Editing a minibinder against a bAvd-like protein

The target, a bAvd-like domain-containing protein from Cloacibacillus porcorum: MVGKKSELTIITKAKELTDYIFVATESSPKKYRYTFTARLQNKSLEVVETLYAANDVYIGGGESSKRYERRLDLQHKALTDLKVIDYLSFVASERGCLLKRQYEHLSELISDCSNLLGAWINSDKKRFASRT

The starting binder, a helical minibinder of 88 residues: MSFFDKLDKAAAEAERLEDAGEKKKALERLKSFYEEFAGSKSSEEKEEALVLLQLMIAGFAEEYGFDDEEAKRLARAADRYIEEHFRQ

In silico complex, binder last:
């Protein structure tokens, strides 16, 4: 498989996380809508959007320092959102909004996303440092 | 009554107002509850419940397109708390 390597890795995994969140929250009790369900859904969509935005920032050529900082800011925002998703899904499982097994699966997907995103940040750091 | 029970009650009150079409009132009710809740005695349970309430207020304002500066500040405060206190 050749095309869309970066998209297939971190962006693909973030879409898998989003898909699972929507499935897992589909039958959640209505009383958890604002506490957990809507927030989990919205944050997961924001992660995907933020990763697309980060991927669209070109860090070669002139003025690449400002673009590198912008891309890094977006990557860190996605990391923060992943931590918020982890926190919410954990507490949701303790309050009966999600099943324990659902949180366990979410936790695995979130960890995969975080690891891939960390690797992406490190790769960008090395590439940018080699150009300066 | 635990802080999480109070949170569930606030969510239910906001939902009733929302169902009646009173979305701005629901947001203001959540913000009012936040001020009552924040003024109570400090504890670890309170701080955890406050984070969820902050996120609920932010999510509600965002979903219905309210440009609410307090909701934005609460969202940032909640994210900072999670970043500093929830494990890696």
């Amino acid at each position: 498989m050749v095309g869309k390597k970066s998209e297939l890795t971190i962006i693909t995994k973030a879409k898998e996380l989003t898909d699972y969140i929507f499935v897992a929250t589909e039958s959640s009790p209505k009383k958890y809508r604002y506490t957990f369900t809507a927030r989990l859904q919205n944050k997961s969509l924001e992660v995907v959007e933020t990763l697309y935005a980060a991927n669209d920032v070109y860090i070669g050529g002139g003025e690449s320092s400002k673009r590198y900082e912008r891309r890094l800011d977006l990557q860190h925002k996605a990391l923060t959102d992943l931590k918020v998703i982890d926190y919410l899904s954990f507490v949701a499982s303790e309050r009966g909004c999600l099943l324990k097994r659902q949180y366990e699966h979410l936790s695995e997907l979130i960890s995969d996303c975080s690891n891939l995103l960390g690797a992406w940040i490190n790769s960008d750091k090395k590439r940018f440092a080699s150009r300066t | 009554m635990s802080f999480f029970d109070k949170l569930d009650k606030a969510a239910a009150e906001a939902e009733r107002l929302e169902d009646a079409g009173e979305k701005k009132k629901a947001l203001e009710r959540l913000k009012s509850f936040y001020e009552e809740f924040a003024g109570s005695k400090s504890s670890e349970e309170k701080e955890e419940a406050l984070v969820l309430l902050q996120l609920m207020i932010a999510g509600f304002a965002e979903e219905y397109g309210f440009d609410d500066e307090e909701a934005k500040r609460l969202a940032r405060a909640a994210d900072r708390y999670i970043e500093e206190h929830f494990r890696q």

The target's site is helical. It combines aromatic and aliphatic residues (Tyr34, Phe36, Val84, Tyr87, Leu88, Phe90, Val91) with charged ones (Arg33, Arg39, Lys43, Asp86, Glu94, Arg95), and the binder faces it with helices 1, 3 and 4 and its final loop. All structures and outcomes here are computed, so real binding may differ. Each variant is compared with the parent sequence, the best design so far, and edits are always in the binder.

What happens when p.Gly59Glu in helix 3 is combined with p.Ile82Asp in helix 4? Prediction: the variant ranks lower and has no reliable pose. Binder Gly59 only grazed target Arg39, whereas Ile82 lay against target Lys83, Val84 and Tyr87. A carboxylate on that largely nonpolar surface is a plausible cause, though the edits are not separated here.

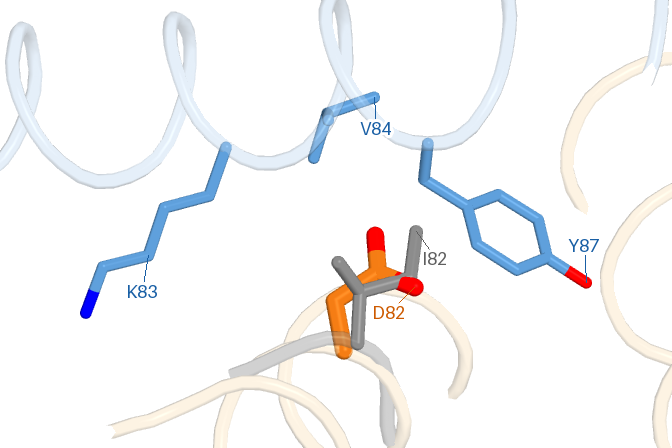
Edit p.Ile82Asp laid onto the parent's pose, with the old side chain gray, the new one orange and target Lys83, Val84 and Tyr87 blue. Throughout, dashed lines are the polar contacts of just the one model drawn; the text goes by what most predictions agree on, which may be fewer bonds.

How does p.Leu55Ile in helix 3 fare? Prediction: the rank is about the same, and the parent stays. Isoleucine rests on target Arg39 and Leu88 just as leucine did, suggesting that a hydrocarbon of equal size can do the same job.

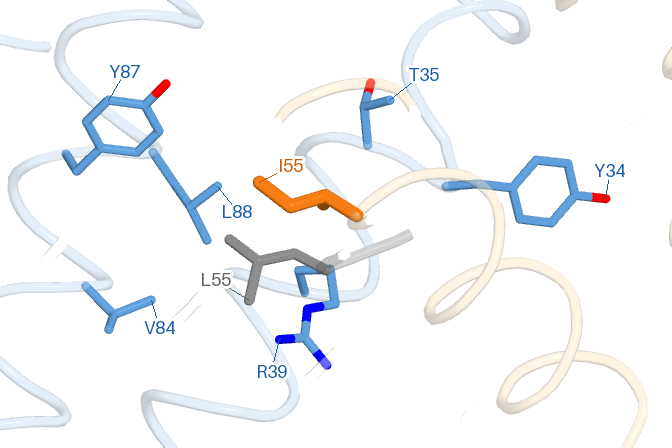
Edit p.Leu55Ile with target Arg39, Val84, Tyr87 and Leu88.

What about p.Gly59Glu together with p.Asp79Ile in helix 4? Prediction: the variant ranks far higher and becomes the parent sequence. Binder Glu59 forms salt bridges with target Arg39 and Lys43. Binder Asp79 had paired with Lys43 but sat near the like charge of target Asp81; Ile79 instead leans on target Thr80. The pose shifts, bringing binder Phe4 onto target Phe36 and Val91 and binder Leu7 onto target Thr35, while some contacts with target Arg33 and Tyr34 go. Relieved repulsion and added packing may both help, but neither edit can be credited alone.

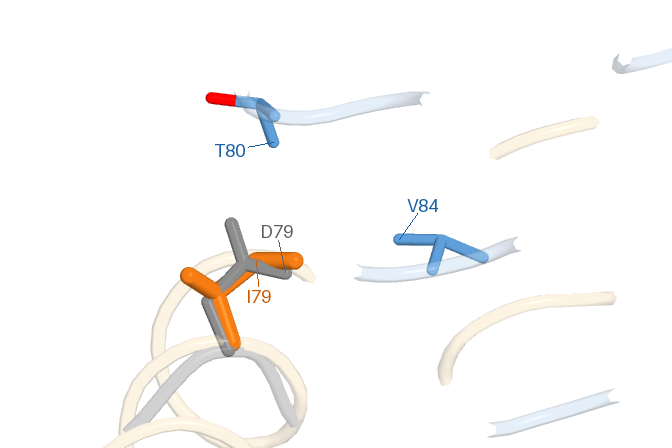
Edit p.Asp79Ile with target Thr80 and Val84, the old binder laid onto the new pose.

What does p.Leu52Val do in helix 3? Prediction: it improves binding in the model and is carried forward. Leucine touched target Phe36, Tyr87 and Leu88, while valine sits against Thr35 and Phe36. The shorter side chain may fit more comfortably between the helices, although the contacts alone do not explain the gain.

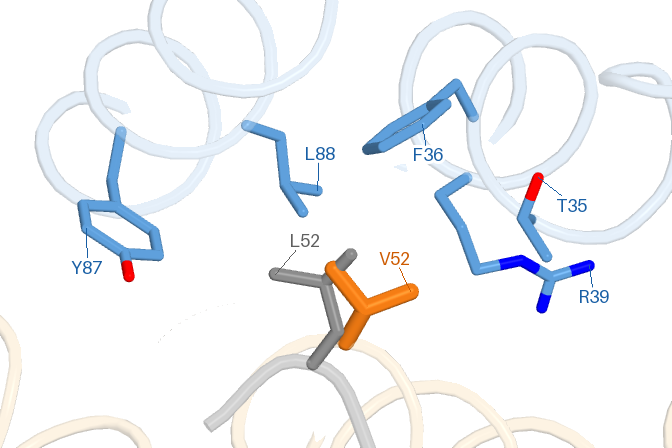
Edit p.Leu52Val with target Thr35, Phe36, Tyr87 and Leu88.

What follows from p.Glu18Pro in helix 1? Prediction: this variant ranks far lower, with no dependable pose. In the current parent, binder Glu18 hydrogen bonds to target Tyr34. Proline cannot make that side-chain bond and also lacks the backbone NH that a helix uses, so either loss could be responsible.

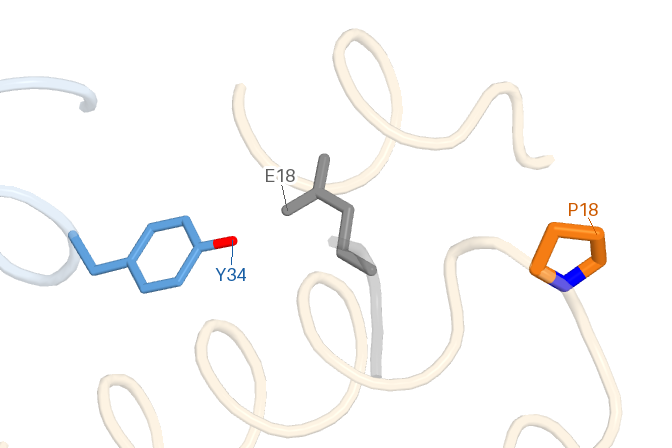
Edit p.Glu18Pro laid onto the parent's pose beside target Tyr34.

How does p.Arg87Glu in the final loop compare? Prediction: the rank hardly moves, and the edit is not kept. Binder Arg87 made a salt bridge with target Asp86 and hydrogen bonds to target Tyr103 and Ser107; glutamate finds no lasting partner. Elsewhere, binder Asp5 pairs with target Lys31, and binder Glu15 loses target Arg33. The arginine's bonds seem dispensable, perhaps because water competes for them.

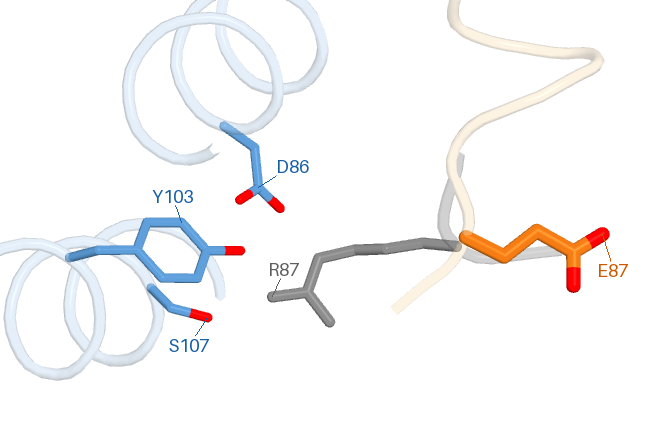
Edit p.Arg87Glu with target Asp86, Tyr103 and Ser107.

What is the effect of p.Glu15Ile in helix 1? Prediction: the variant ranks level with the parent, which stays. Isoleucine gives up the salt bridge to target Arg33 but still lies against target Tyr34, so the charge appears optional.

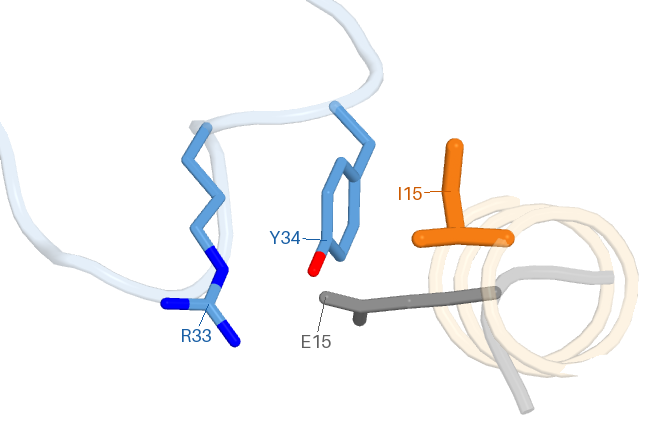
Edit p.Glu15Ile with target Arg33 and Tyr34.

And p.Gly65Asn, in the loop after helix 3? Prediction: the rank is essentially unchanged, so the parent is retained. Neither residue holds a contact with the target, and a new contact between binder Met56 and target Tyr34 brings no evident benefit.

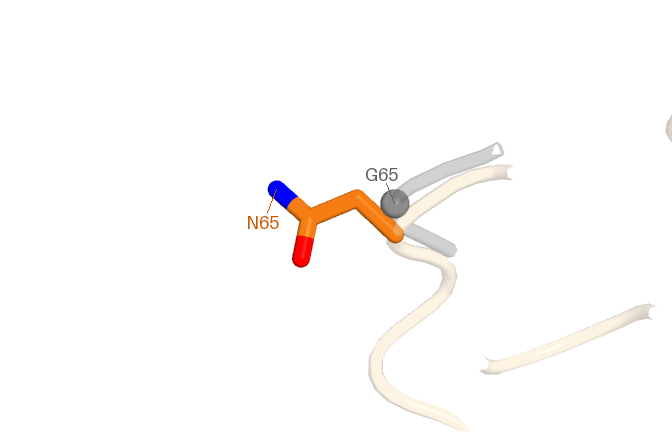
Edit p.Gly65Asn, with no target residue close enough to be drawn.

Where does p.Phe4Thr in helix 1 leave the design? Prediction: it ranks lower. The binder's phenylalanine covered target Phe36, Val91 and Arg95, whereas threonine touches target Tyr32 and hydrogen bonds to Arg95. Binder Glu48 also gains a salt bridge to Arg95, but these polar links apparently cannot replace a large ring on a hydrophobic patch.

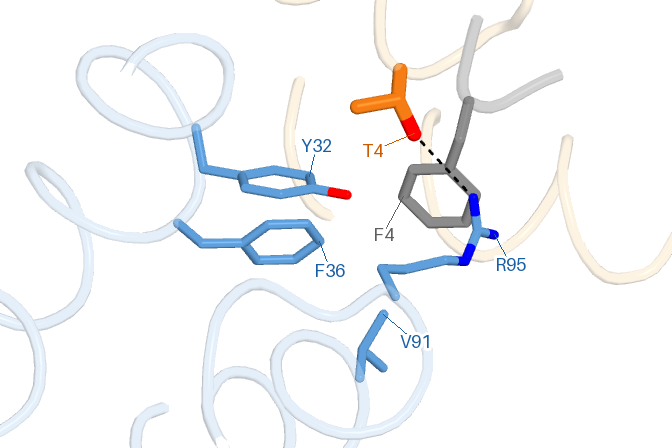
Edit p.Phe4Thr with target Tyr32, Phe36, Val91 and Arg95.

What comes of p.Leu55Ala in helix 3? Prediction: the rank falls sharply, and no clear pose emerges. In this parent, binder Leu55 nestles against target Val84 and Leu88. A methyl group probably leaves a gap that the similarly sized isoleucine, tried on the starting binder, could fill.

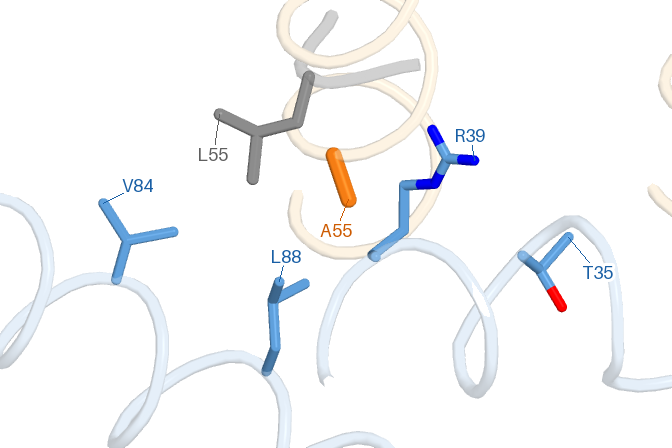
Edit p.Leu55Ala laid onto the parent's pose, with target Thr35, Arg39, Val84 and Leu88.

How do p.Phe86Ile and p.Arg87Asn fare together in the final loop? Prediction: the pair is expected to impair binding. Binder Phe86 lay across target Asp86, Tyr87 and Phe90, but isoleucine reaches only target Lys83, and Asn87 keeps none of the arginine's contacts. Since losing those contacts mattered little earlier, the missing ring is the likelier cause, though this variant cannot prove it.

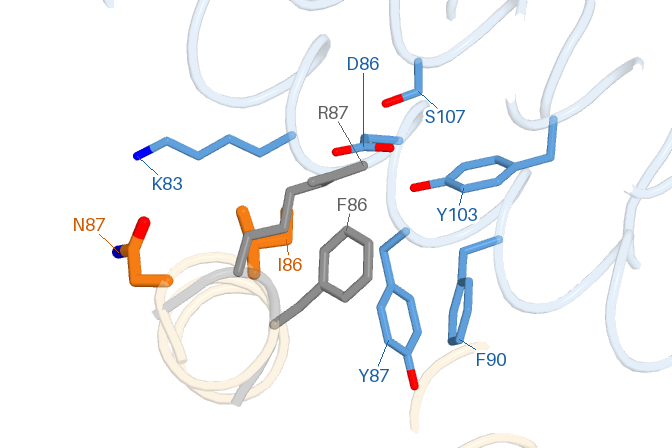
Edits p.Phe86Ile and p.Arg87Asn with target Lys83, Asp86, Tyr87, Phe90, Tyr103 and Ser107.

What does p.Leu55Gln do in helix 3? Prediction: the variant ranks far below the parent and lacks a trustworthy pose. Glutamine is close to leucine in size, but it would bring a polar amide to target Val84 and Leu88, whose side chains offer no hydrogen bonds. Taken with isoleucine and alanine, this suggests that binder position 55 needs both bulk and hydrophobicity.

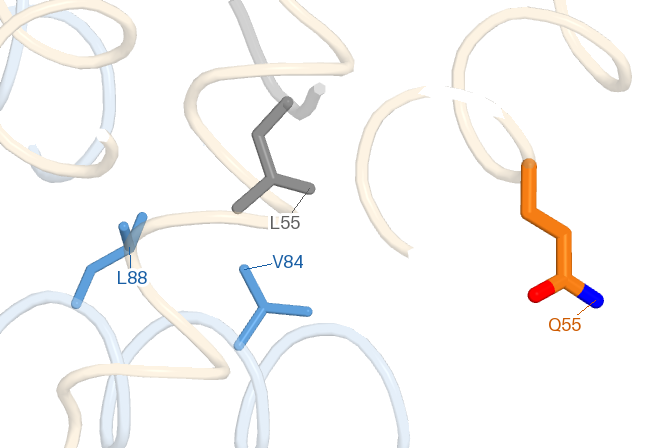
Edit p.Leu55Gln laid onto the parent's pose, with target Val84 and Leu88.

What results from p.Glu59Gln in helix 3? Prediction: there is little change in rank, and Glu59 stays. Glutamine still rests along target Arg39 and replaces the salt bridge with a hydrogen bond. Reach and an accepting oxygen therefore seem sufficient, even without a charge.

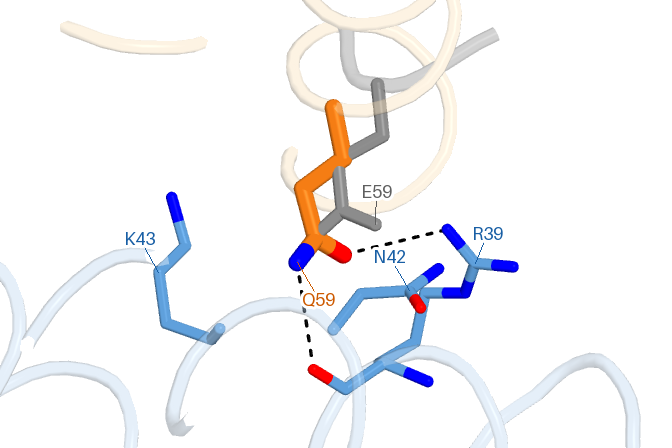
Edit p.Glu59Gln with target Arg39, Asn42 and Lys43.

How does p.Phe86Lys in the final loop compare? Prediction: it ranks lower. Lysine only brushes target Lys83, and the ring's packing against target Asp86, Tyr87 and Phe90 disappears. This single edit supports the inference that the binder benefits from an aromatic residue beside the target's own rings.

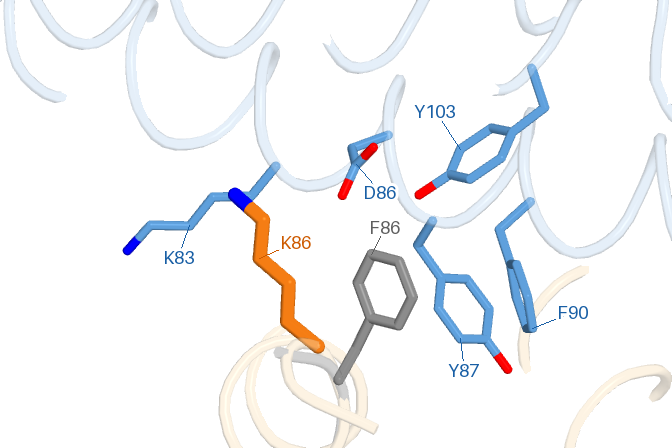
Edit p.Phe86Lys with target Lys83, Asp86, Tyr87 and Phe90.

What happens with p.Asp8Tyr in helix 1? Prediction: the variant ranks higher and becomes the parent sequence. Aspartate scarcely reached target Lys31 and Thr35, whereas tyrosine settles against both and against target Tyr32. Binder Met56 also meets target Tyr34. The broad ring probably covers surface that the short acid left unused, even though binder Glu48 now lies near the like charge of target Glu94.

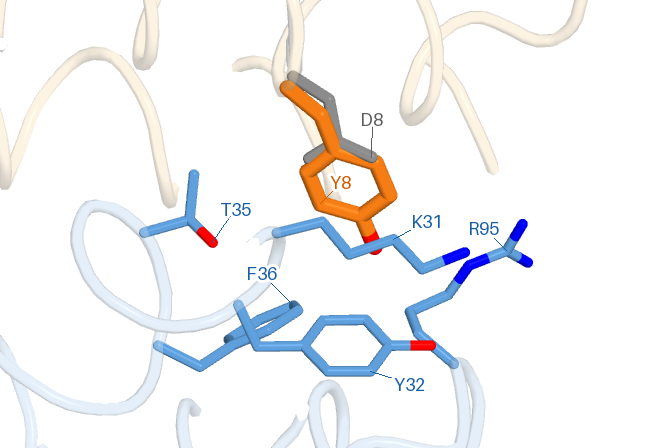
Edit p.Asp8Tyr with target Lys31, Tyr32 and Thr35.

What about p.Glu15Tyr in helix 1 with p.Lys23Pro in helix 2? Prediction: the combination ranks lower. The binder adopts a different pose, in which position 15 leaves target Arg33 and Tyr34 for target His76 and Leu79. Binder position 23 has no stable contact before or after. The tyrosine may favor another patch, or the proline may disturb its helix; the two effects are not separated.

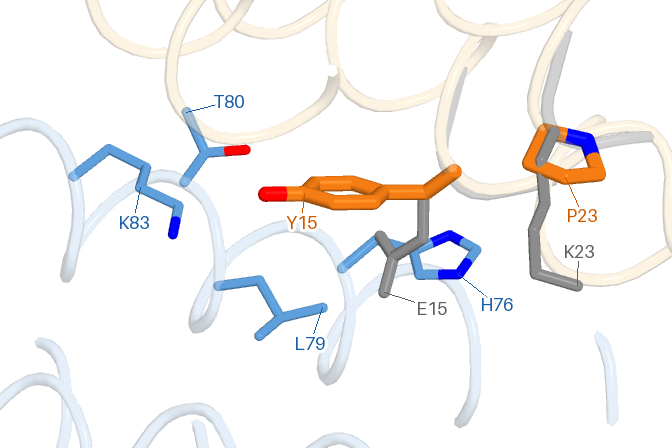
Edit p.Glu15Tyr, paired with p.Lys23Pro, near target His76 and Leu79, the old binder laid onto the new pose.

What does p.Glu48Arg do in helix 3? Prediction: the variant ranks about equal to the parent and is not kept. Glutamate touched target Val91 and sat near target Glu94. Arginine turns that like-charge pairing into a salt bridge and lies along target Phe90, Val91 and Glu94, while binder Val52 trades target Thr35 for Leu88. The contacts look more favorable and do not explain the flat result.

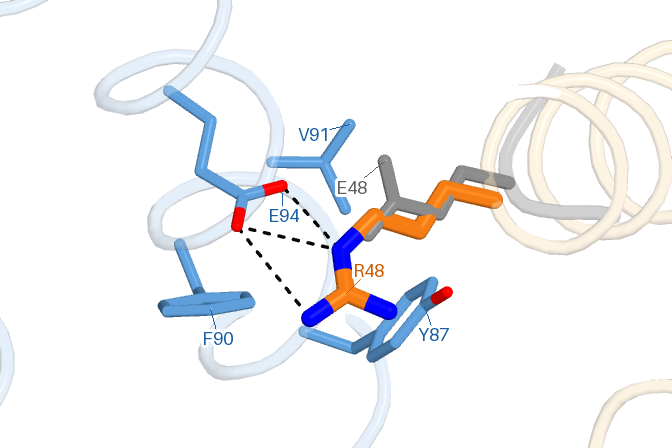
Edit p.Glu48Arg with target Phe90, Val91 and Glu94.

How does p.Glu15Tyr in helix 1 fare alongside p.Glu48His in helix 3? Prediction: the variant ranks far lower. The pose again differs from the parent's, with binder Tyr15 on target His76 and Leu79. Binder His48 leaves target Val91 to touch and hydrogen bond with target Tyr87. Both Tyr15 variants relocate, while Ile15 was tolerated, which casts suspicion on the bulky ring, although it is never tested alone.

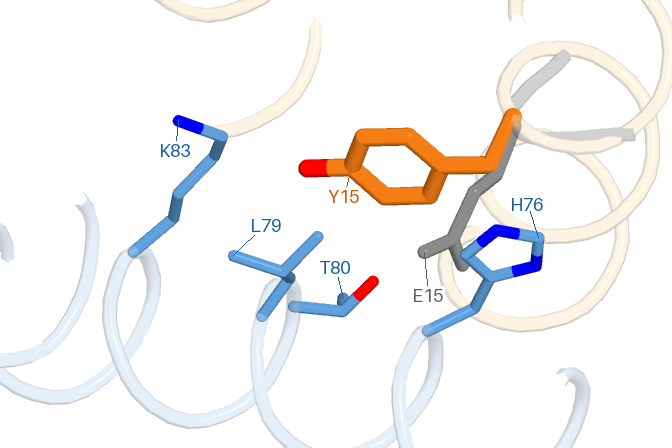
Edit p.Glu15Tyr near target His76 and Leu79, the old binder laid onto the new pose.

The best design carries p.Asp8Tyr, p.Leu52Val, p.Gly59Glu and p.Asp79Ile. It ranks far higher than the starting binder, and its interface is predicted with confidence.

The final sequence: MSFFDKLYKAAAEAERLEDAGEKKKALERLKSFYEEFAGSKSSEEKEEALVVLQLMIAEFAEEYGFDDEEAKRLARAAIRYIEEHFRQ

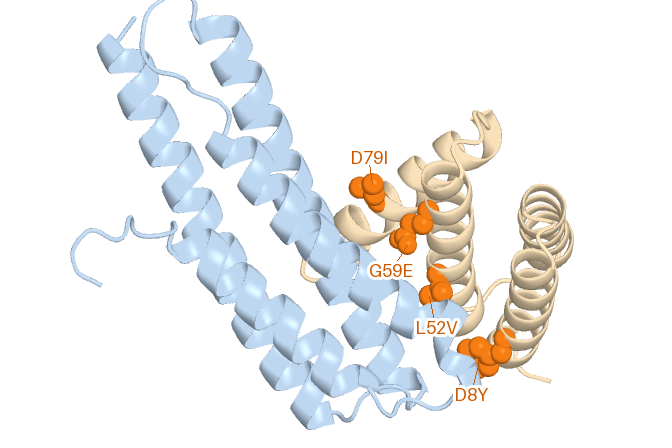
The final complex, with the target pale blue, the binder pale orange and the side chains that differ from the start as orange spheres.

For this target, the predictions favor well-fitted hydrophobic packing. Binder position 55 wants a side chain like leucine or isoleucine against target Val84 and Leu88, while position 52 prefers valine to leucine beside target Thr35 and Phe36. Aromatic rings are favored at binder position 4, over target Phe36 and Val91; at position 8, against target Lys31, Tyr32 and Thr35; and at position 86, beside target Tyr87 and Phe90. Isoleucine at binder positions 79 and 82 accompanies the best pose, although neither position was edited alone.

Among polar contacts, the predictions accept glutamate or glutamine at binder position 59, facing target Arg39, and are largely indifferent to individual salt bridges at positions 15, 48 and 87. They disfavor a small or polar residue at 55, loss of the rings at 4 or 86, and proline at 18. With less certainty, because these came in paired edits, they also argue against aspartate at 82 and tyrosine at 15.